The target was a periplasmic heavy metal sensor from Acidobacteriaceae, or possibly one domain of it.

Target sequence: MTGNSTASGSSSGSGVQFGPPRRWWDDKSAMKTVGISSEQKKNMDAIFDANKPAILSSYQSFLKEQSKLSAISKNSQADKASLFAQIDAVNQARASLQKTVAQMYLEIRQVMSSQQIEKLEKLQ

Starting nanobody, numbered sequentially along the chain: QVQLQESGGGLVQPGGSLRLSCSASGSIRSDDNMGWYRQALGKQRELVANIYGGWLILYIDSVKGRFTISRDNAKNMVYLQMNSLKPEDTAVYFCNAQVSVRIISAYYRDYWGQGTQVTVSS

All structures and binding outcomes described here were computed, and none was measured in an experiment.

The first candidate was W55Y, in CDR2. The tryptophan lay against the target's R23, F48, K52 and L56 and hydrogen-bonded to the backbone of P21. Predicted affinity was about the same, and the starting design remained the running best. Tyrosine kept the bond to P21 and the contacts with R23 and F48, and made a backbone hydrogen bond with K52, though it no longer reached L56. A smaller aromatic ring with a hydrogen-bond donor could apparently do much the same job.

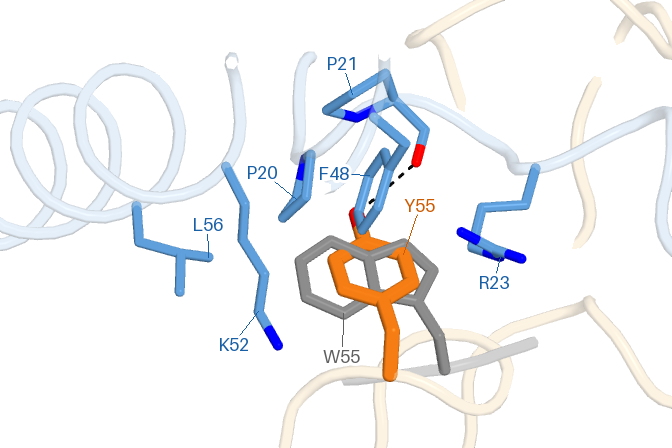
W55Y beside target P21, R23, F48, K52 and L56, with the old side chain in gray, the new one in orange and target residues in blue. Dashes in these pictures mark polar contacts in a single prediction; the discussion ignores those that don't recur across predictions.

Y108F removed the hydroxyl from a CDR3 tyrosine that rested on the target's Q17 and R22. This made no appreciable difference to predicted affinity, and the replacement was not kept. Phenylalanine stayed on Q17, left R22 and formed a main-chain hydrogen bond with the target's G15. The hydroxyl seemed dispensable in this design.

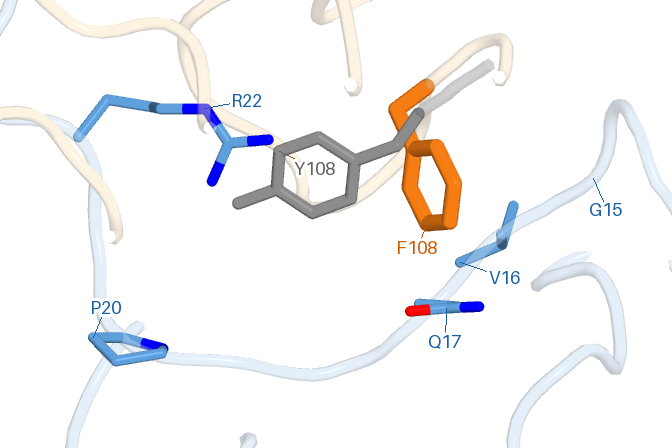
Y108F with target residues G15, Q17 and R22.

Y111P altered the end of CDR3, where the tyrosine had no consistent contact with the target. Predicted affinity was far lower, and the candidate was dropped. The binder could not be placed with confidence, so contacts offered no explanation. Proline restricts the backbone and lacks an amide hydrogen, and it may have disturbed the base that supports the loop.

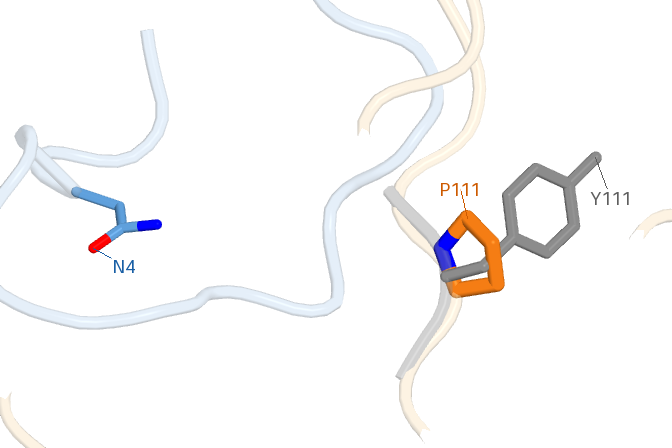
Y111P and target residue N4.

Next came I103F, in the middle of CDR3, where isoleucine sat against the target's W24, L120 and L123. Predicted affinity was higher, and this candidate became the running best. Phenylalanine kept those partners, extended to D27 and A30, and made a backbone hydrogen bond with R22. The binder also settled differently, bringing its Y52 onto the target's Y59 while its S30 gave up hydrogen bonds to D27. The larger ring probably filled the hydrophobic patch between the target's helices more completely.

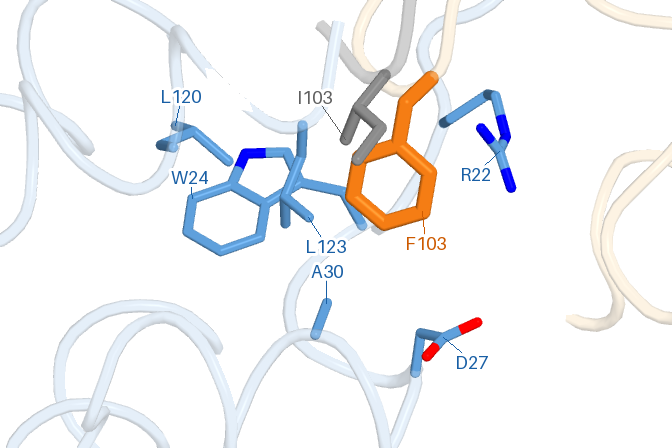
I103F among target residues R22, W24, D27, A30, L120 and L123.

W55L was tried on this new background, in which the tryptophan contacted the target's P20, P21, R23, F48, K52 and L56 and still bonded to the P21 backbone. The candidate was discarded with a much lower predicted affinity. The binder moved, and leucine held on to R23 alone. Given that tyrosine had been tolerated earlier, the site seemed to need a broad ring, ideally with a donor, and hydrophobicity alone was not enough.

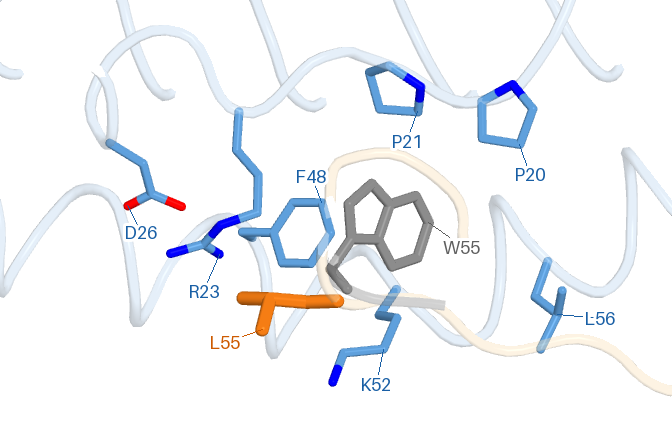
W55L with target residues P20, P21, R23, F48, K52 and L56.

Y108T put a small, branched side chain into CDR3. In the running best, the tyrosine paired its main chain with the target's Q17, lay over G19 and R22, and hydrogen-bonded to the backbone of P20. Predicted affinity fell, so the tyrosine stayed. In an altered pose, threonine only grazed V16 and R22, and the pairing with Q17 was gone. It was probably too short to cover this stretch of the target as a ring could.

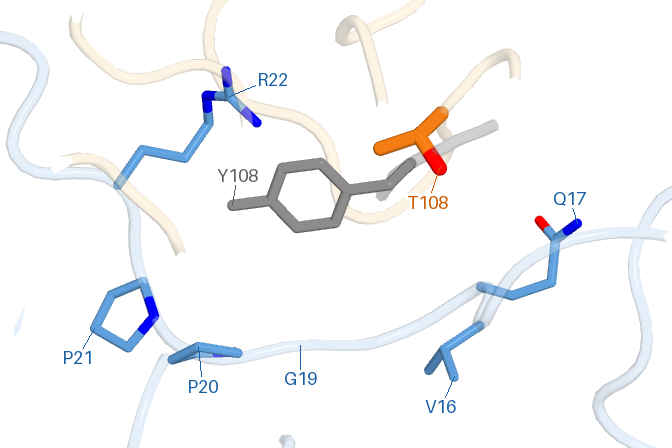
Y108T with target residues V16, Q17, G19, P20 and R22.

A106F enlarged a CDR3 alanine that touched the target's F18 and shared a main-chain hydrogen bond with G19. The result was a far lower predicted affinity, and the replacement was rejected. Phenylalanine preserved both interactions and even reached the target's V101, but the binder's I104 lost its backbone bond to the target's Y105, and its F103 left D27. The contacts did not readily explain so large a drop, although the ring may have crowded a closely fitted loop.

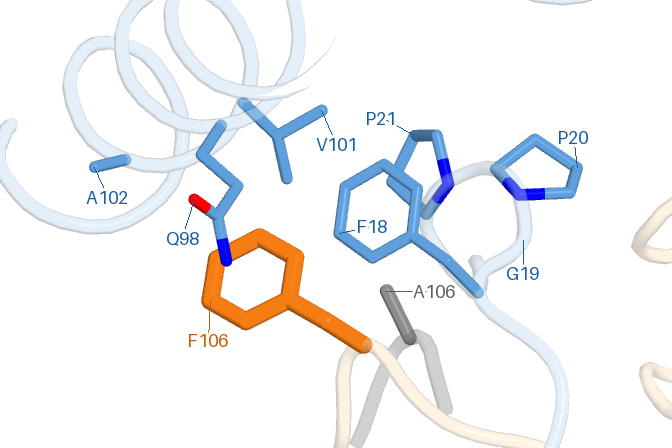
A106F with target residues F18, G19, Q98 and V101.

Y108R returned to the tyrosine that lay over the target's G19 and R22 and bonded to Q17 and P20. Predicted affinity came out lower, leaving the running best unchanged. The binder shifted, and arginine retained the hydrogen bonds to Q17 and P20 but not the packing against G19 and R22. A positive charge near R22 may have been unwelcome. Taken with the phenylalanine and threonine results, this suggested that the ring mattered more than side-chain hydrogen bonding.

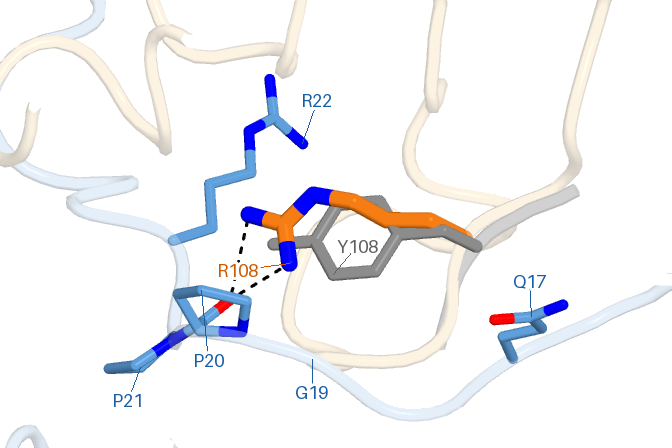
Y108R with target residues Q17, G19, P20 and R22.

In CDR2, L56I replaced the binder's leucine that touched the target's own L56. This lowered predicted affinity and was not carried forward. Isoleucine actually reached further, adding the target's F48 and K52, but the neighbouring binder W55 lost its contact with P20 and its bond to P21, and binder Y52 lost its bond to the target's Y59. Branching closer to the backbone may have unsettled these more valuable neighbours.

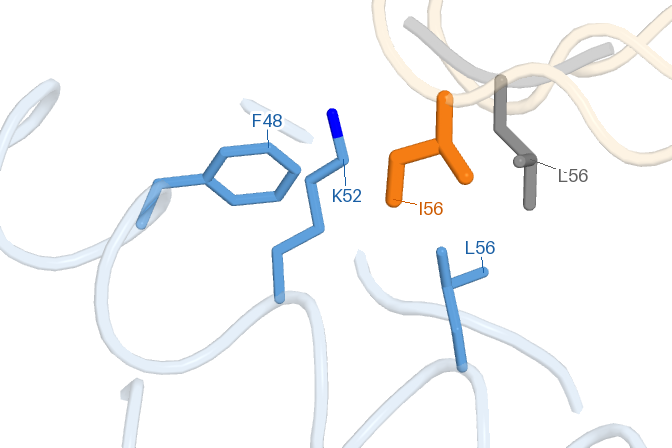
L56I facing target residues F48, K52 and L56.

F103D placed an acid where the CDR3 phenylalanine contacted the target's W24, D27, A30, L120 and L123. Predicted affinity dropped steeply, and phenylalanine was retained. The binder was repositioned, with aspartate away from the patch, touching the target's Y105 and hydrogen-bonding to Q124. Burying a carboxylate among hydrophobic side chains and beside D27 would be costly, which likely explained the move.

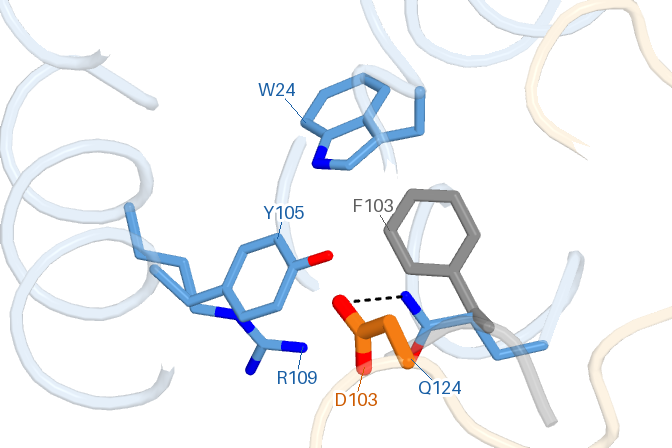
F103D with target residues W24, Y105 and Q124, the old binder laid onto the new pose.

S100Y changed a CDR3 serine that only brushed the target's R22. With a higher predicted affinity, this candidate took over as the running best. Tyrosine lay against P21 and R22 and hydrogen-bonded to the backbone of P20. As the binder adjusted, its D32 formed a salt bridge with R22, while its Y108 gave up the bond to P20 and its W55 the bond to P21. The ring probably gave the target's proline and arginine a flat surface that serine could not supply.

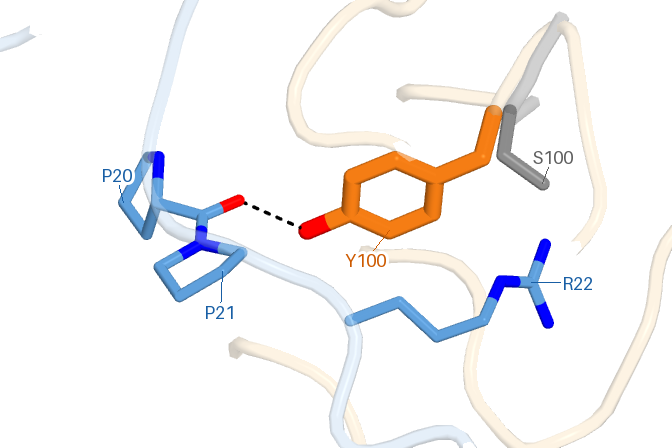
S100Y with target residues P20, P21 and R22.

V101P altered the next CDR3 residue, a valine in contact with the target's V16. Predicted affinity was lower, and the valine stayed. Proline made no lasting contact with the target, and further along the loop the binder's S105 lost its main-chain bond with R22 and its A106 left P21. The cost likely came from both the missing hydrophobic contact and a change in loop shape.

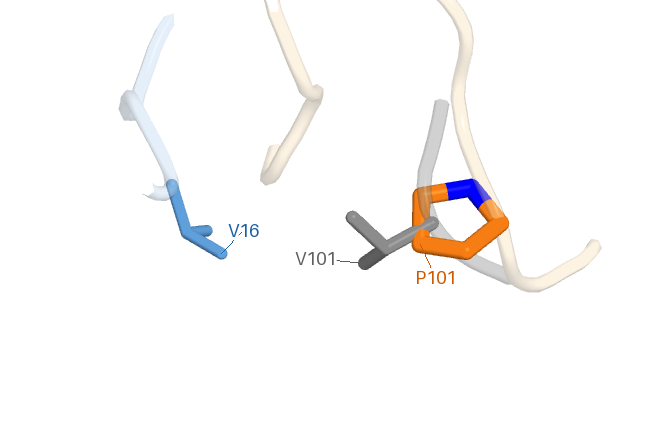
V101P and target residue V16.

Y100Q exchanged the tyrosine lying on the target's P21 and R22, and bonded to P20, for a flexible polar side chain. The candidate had lower predicted affinity and was set aside. Glutamine hydrogen-bonded to R22 but lost the packing and the bond to P20, and the binder changed position. As with serine, polarity without a ring seemed a poor match for this proline-rich loop.

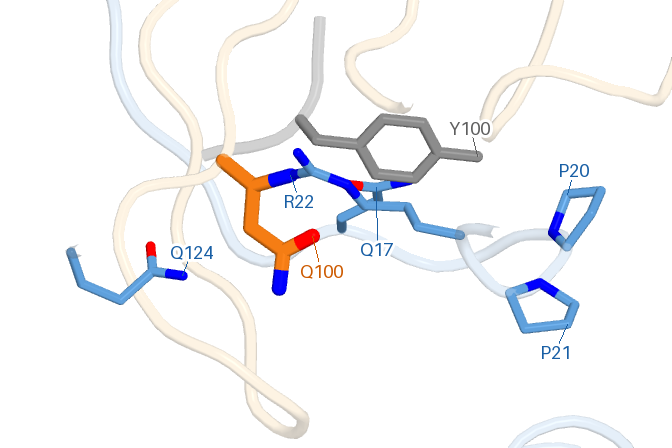
Y100Q with target residues P20, P21 and R22.

Y52W enlarged a CDR2 tyrosine that touched the target's P20 and Y59 and hydrogen-bonded to the latter. Predicted affinity went down, and the running best stood. Tryptophan kept both contacts and added the target's L56, but made no hydrogen bond to Y59. In CDR3, the binder's R102 and Y107 also lost their bonds to the target's Q124 and Q98. The extra surface apparently did not make up for these polar interactions.

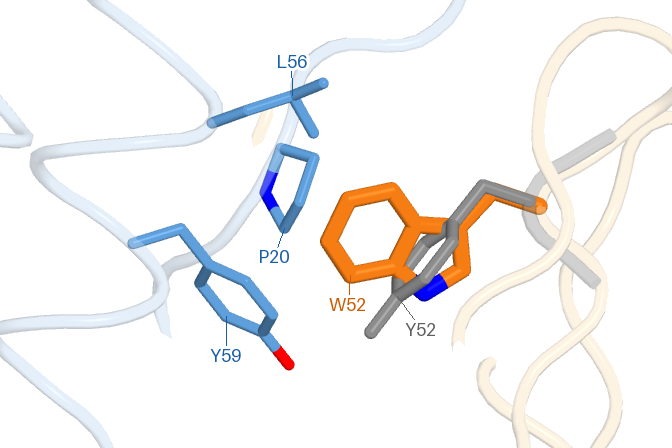
Y52W with target residues P20, L56 and Y59.

I104A trimmed a CDR3 isoleucine that contacted the target's W24, Y105, L120 and Q124. Predicted affinity rose, making this the running best. Alanine still touched W24 and L120, and its backbone now hydrogen-bonded to Q124, while the binder's R102 traded its own bond to Q124 for simple contact. The binder's W55 also regained its bond to the target's P21. The smaller side chain may have let the loop seat more comfortably beside the bulky F103.

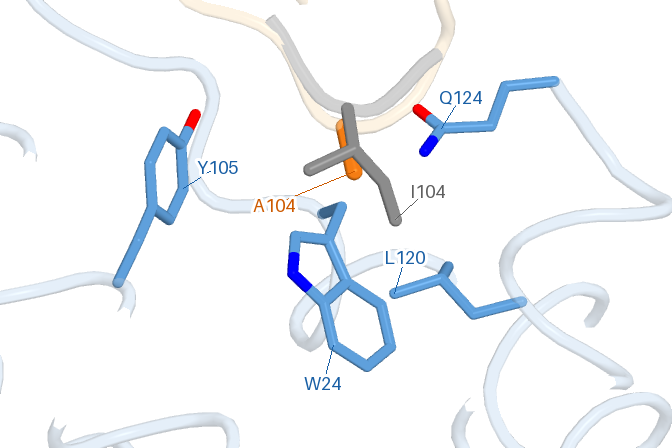
I104A with target residues W24, Y105, L120 and Q124.

In CDR1, D32F replaced an aspartate that formed a salt bridge with the target's R22. A lower predicted affinity ruled this candidate out. Phenylalanine made only glancing contact with the arginine, and the binder's W55 and L58 lost their interactions with the P21 backbone and the target's Y59, respectively. From this side, R22 seemed better served by an opposite charge than by another ring.

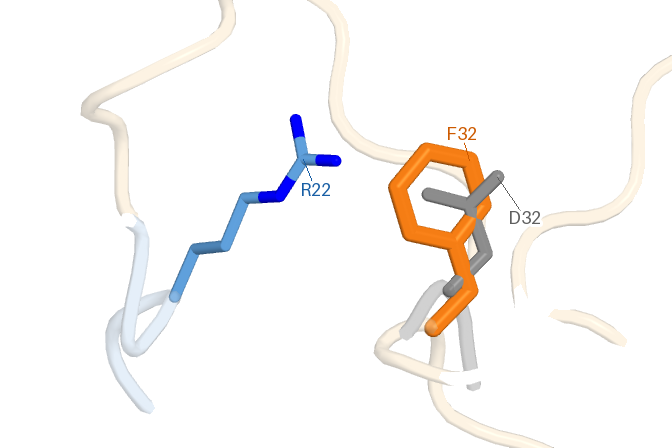
D32F and target residue R22.

A104P changed the CDR3 alanine that touched the target's W24 and L120 and bonded through its backbone to Q124. Predicted affinity was far lower, and alanine was kept. No reliable bound arrangement emerged, so any reason was conjecture. Proline is also fairly small, but it may have forced an unsuitable backbone shape or removed an amide hydrogen that the loop needed.

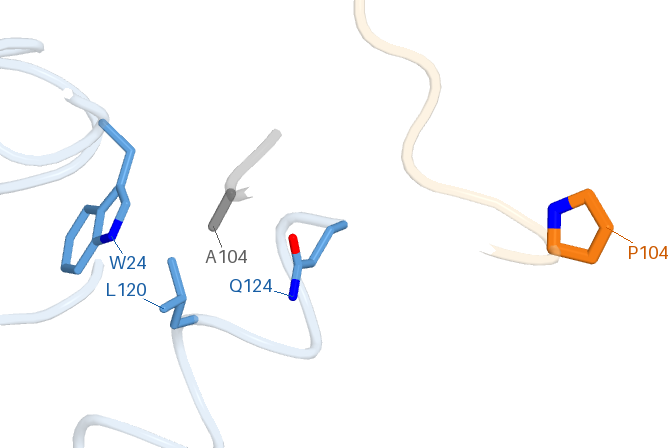
A104P with target residues W24, L120 and Q124, the variant laid onto the earlier design's pose.

R109K swapped one basic residue for another late in CDR3, where arginine touched the target's V16. Predicted affinity was essentially unchanged, and the running best kept its arginine. Lysine contacted the target's S14 instead, suggesting that the particular contact made here mattered little.

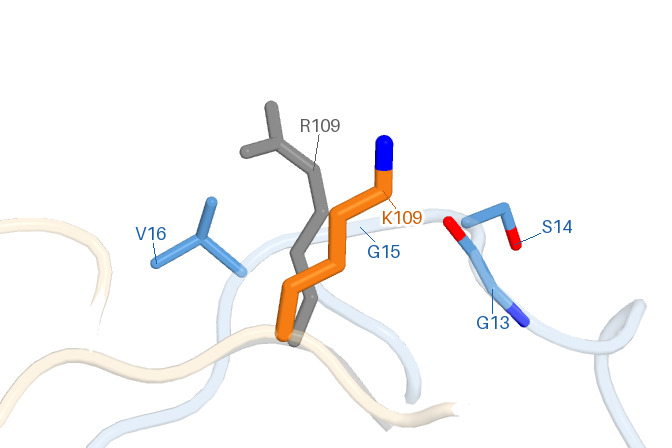
R109K with target residues S14 and V16.

The best design overall carried S100Y/I103F/I104A, all in CDR3, and its predicted affinity was far higher than that of the starting nanobody, with a confidently modelled interface.

Final sequence: QVQLQESGGGLVQPGGSLRLSCSASGSIRSDDNMGWYRQALGKQRELVANIYGGWLILYIDSVKGRFTISRDNAKNMVYLQMNSLKPEDTAVYFCNAQVYVRFASAYYRDYWGQGTQVTVSS

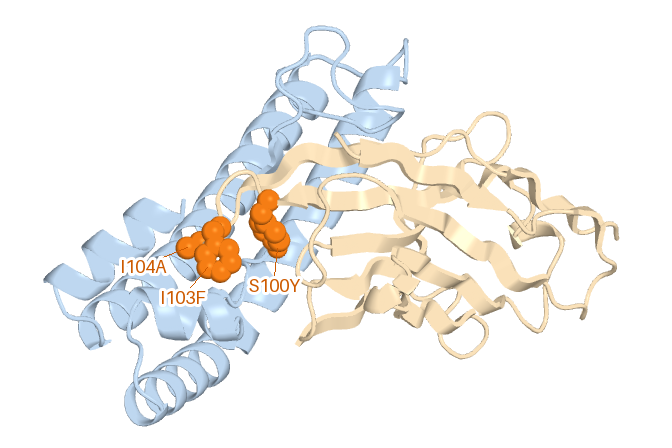
The whole final complex, with the target in pale blue, the binder in pale orange and the side chains that differ from the start as orange spheres.

Taken together, the predictions favored a binder whose CDR3 followed the target from V16 to R22, making main-chain hydrogen bonds to Q17, G19 and R22, and also covered the hydrophobic patch of W24, L120 and L123. That patch was best served by phenylalanine at binder position 103, with a small alanine beside it at 104. Elsewhere in CDR3, the preferred residues were tyrosine at 100 against the target's P21 and R22, valine at 101 against V16, alanine at 106 against F18, and an aromatic ring at 108, while 109 accepted either arginine or lysine. In CDR2, the predictions favored tryptophan or tyrosine at 55 to span the target's R23 and F48, tyrosine at 52 to bond with its Y59, and leucine at 56. In CDR1, they favored aspartate at 32, opposite R22.

The replacements to avoid, on the same computed evidence, were proline at binder positions 101, 104 and 111, an acid at 103, a bulky ring at 106, and non-aromatic side chains at 55, 100 and 108. Reaching more of the target did not help by itself, as positions 52, 56 and 106 showed, since each such gain came with losses elsewhere in the modelled interface.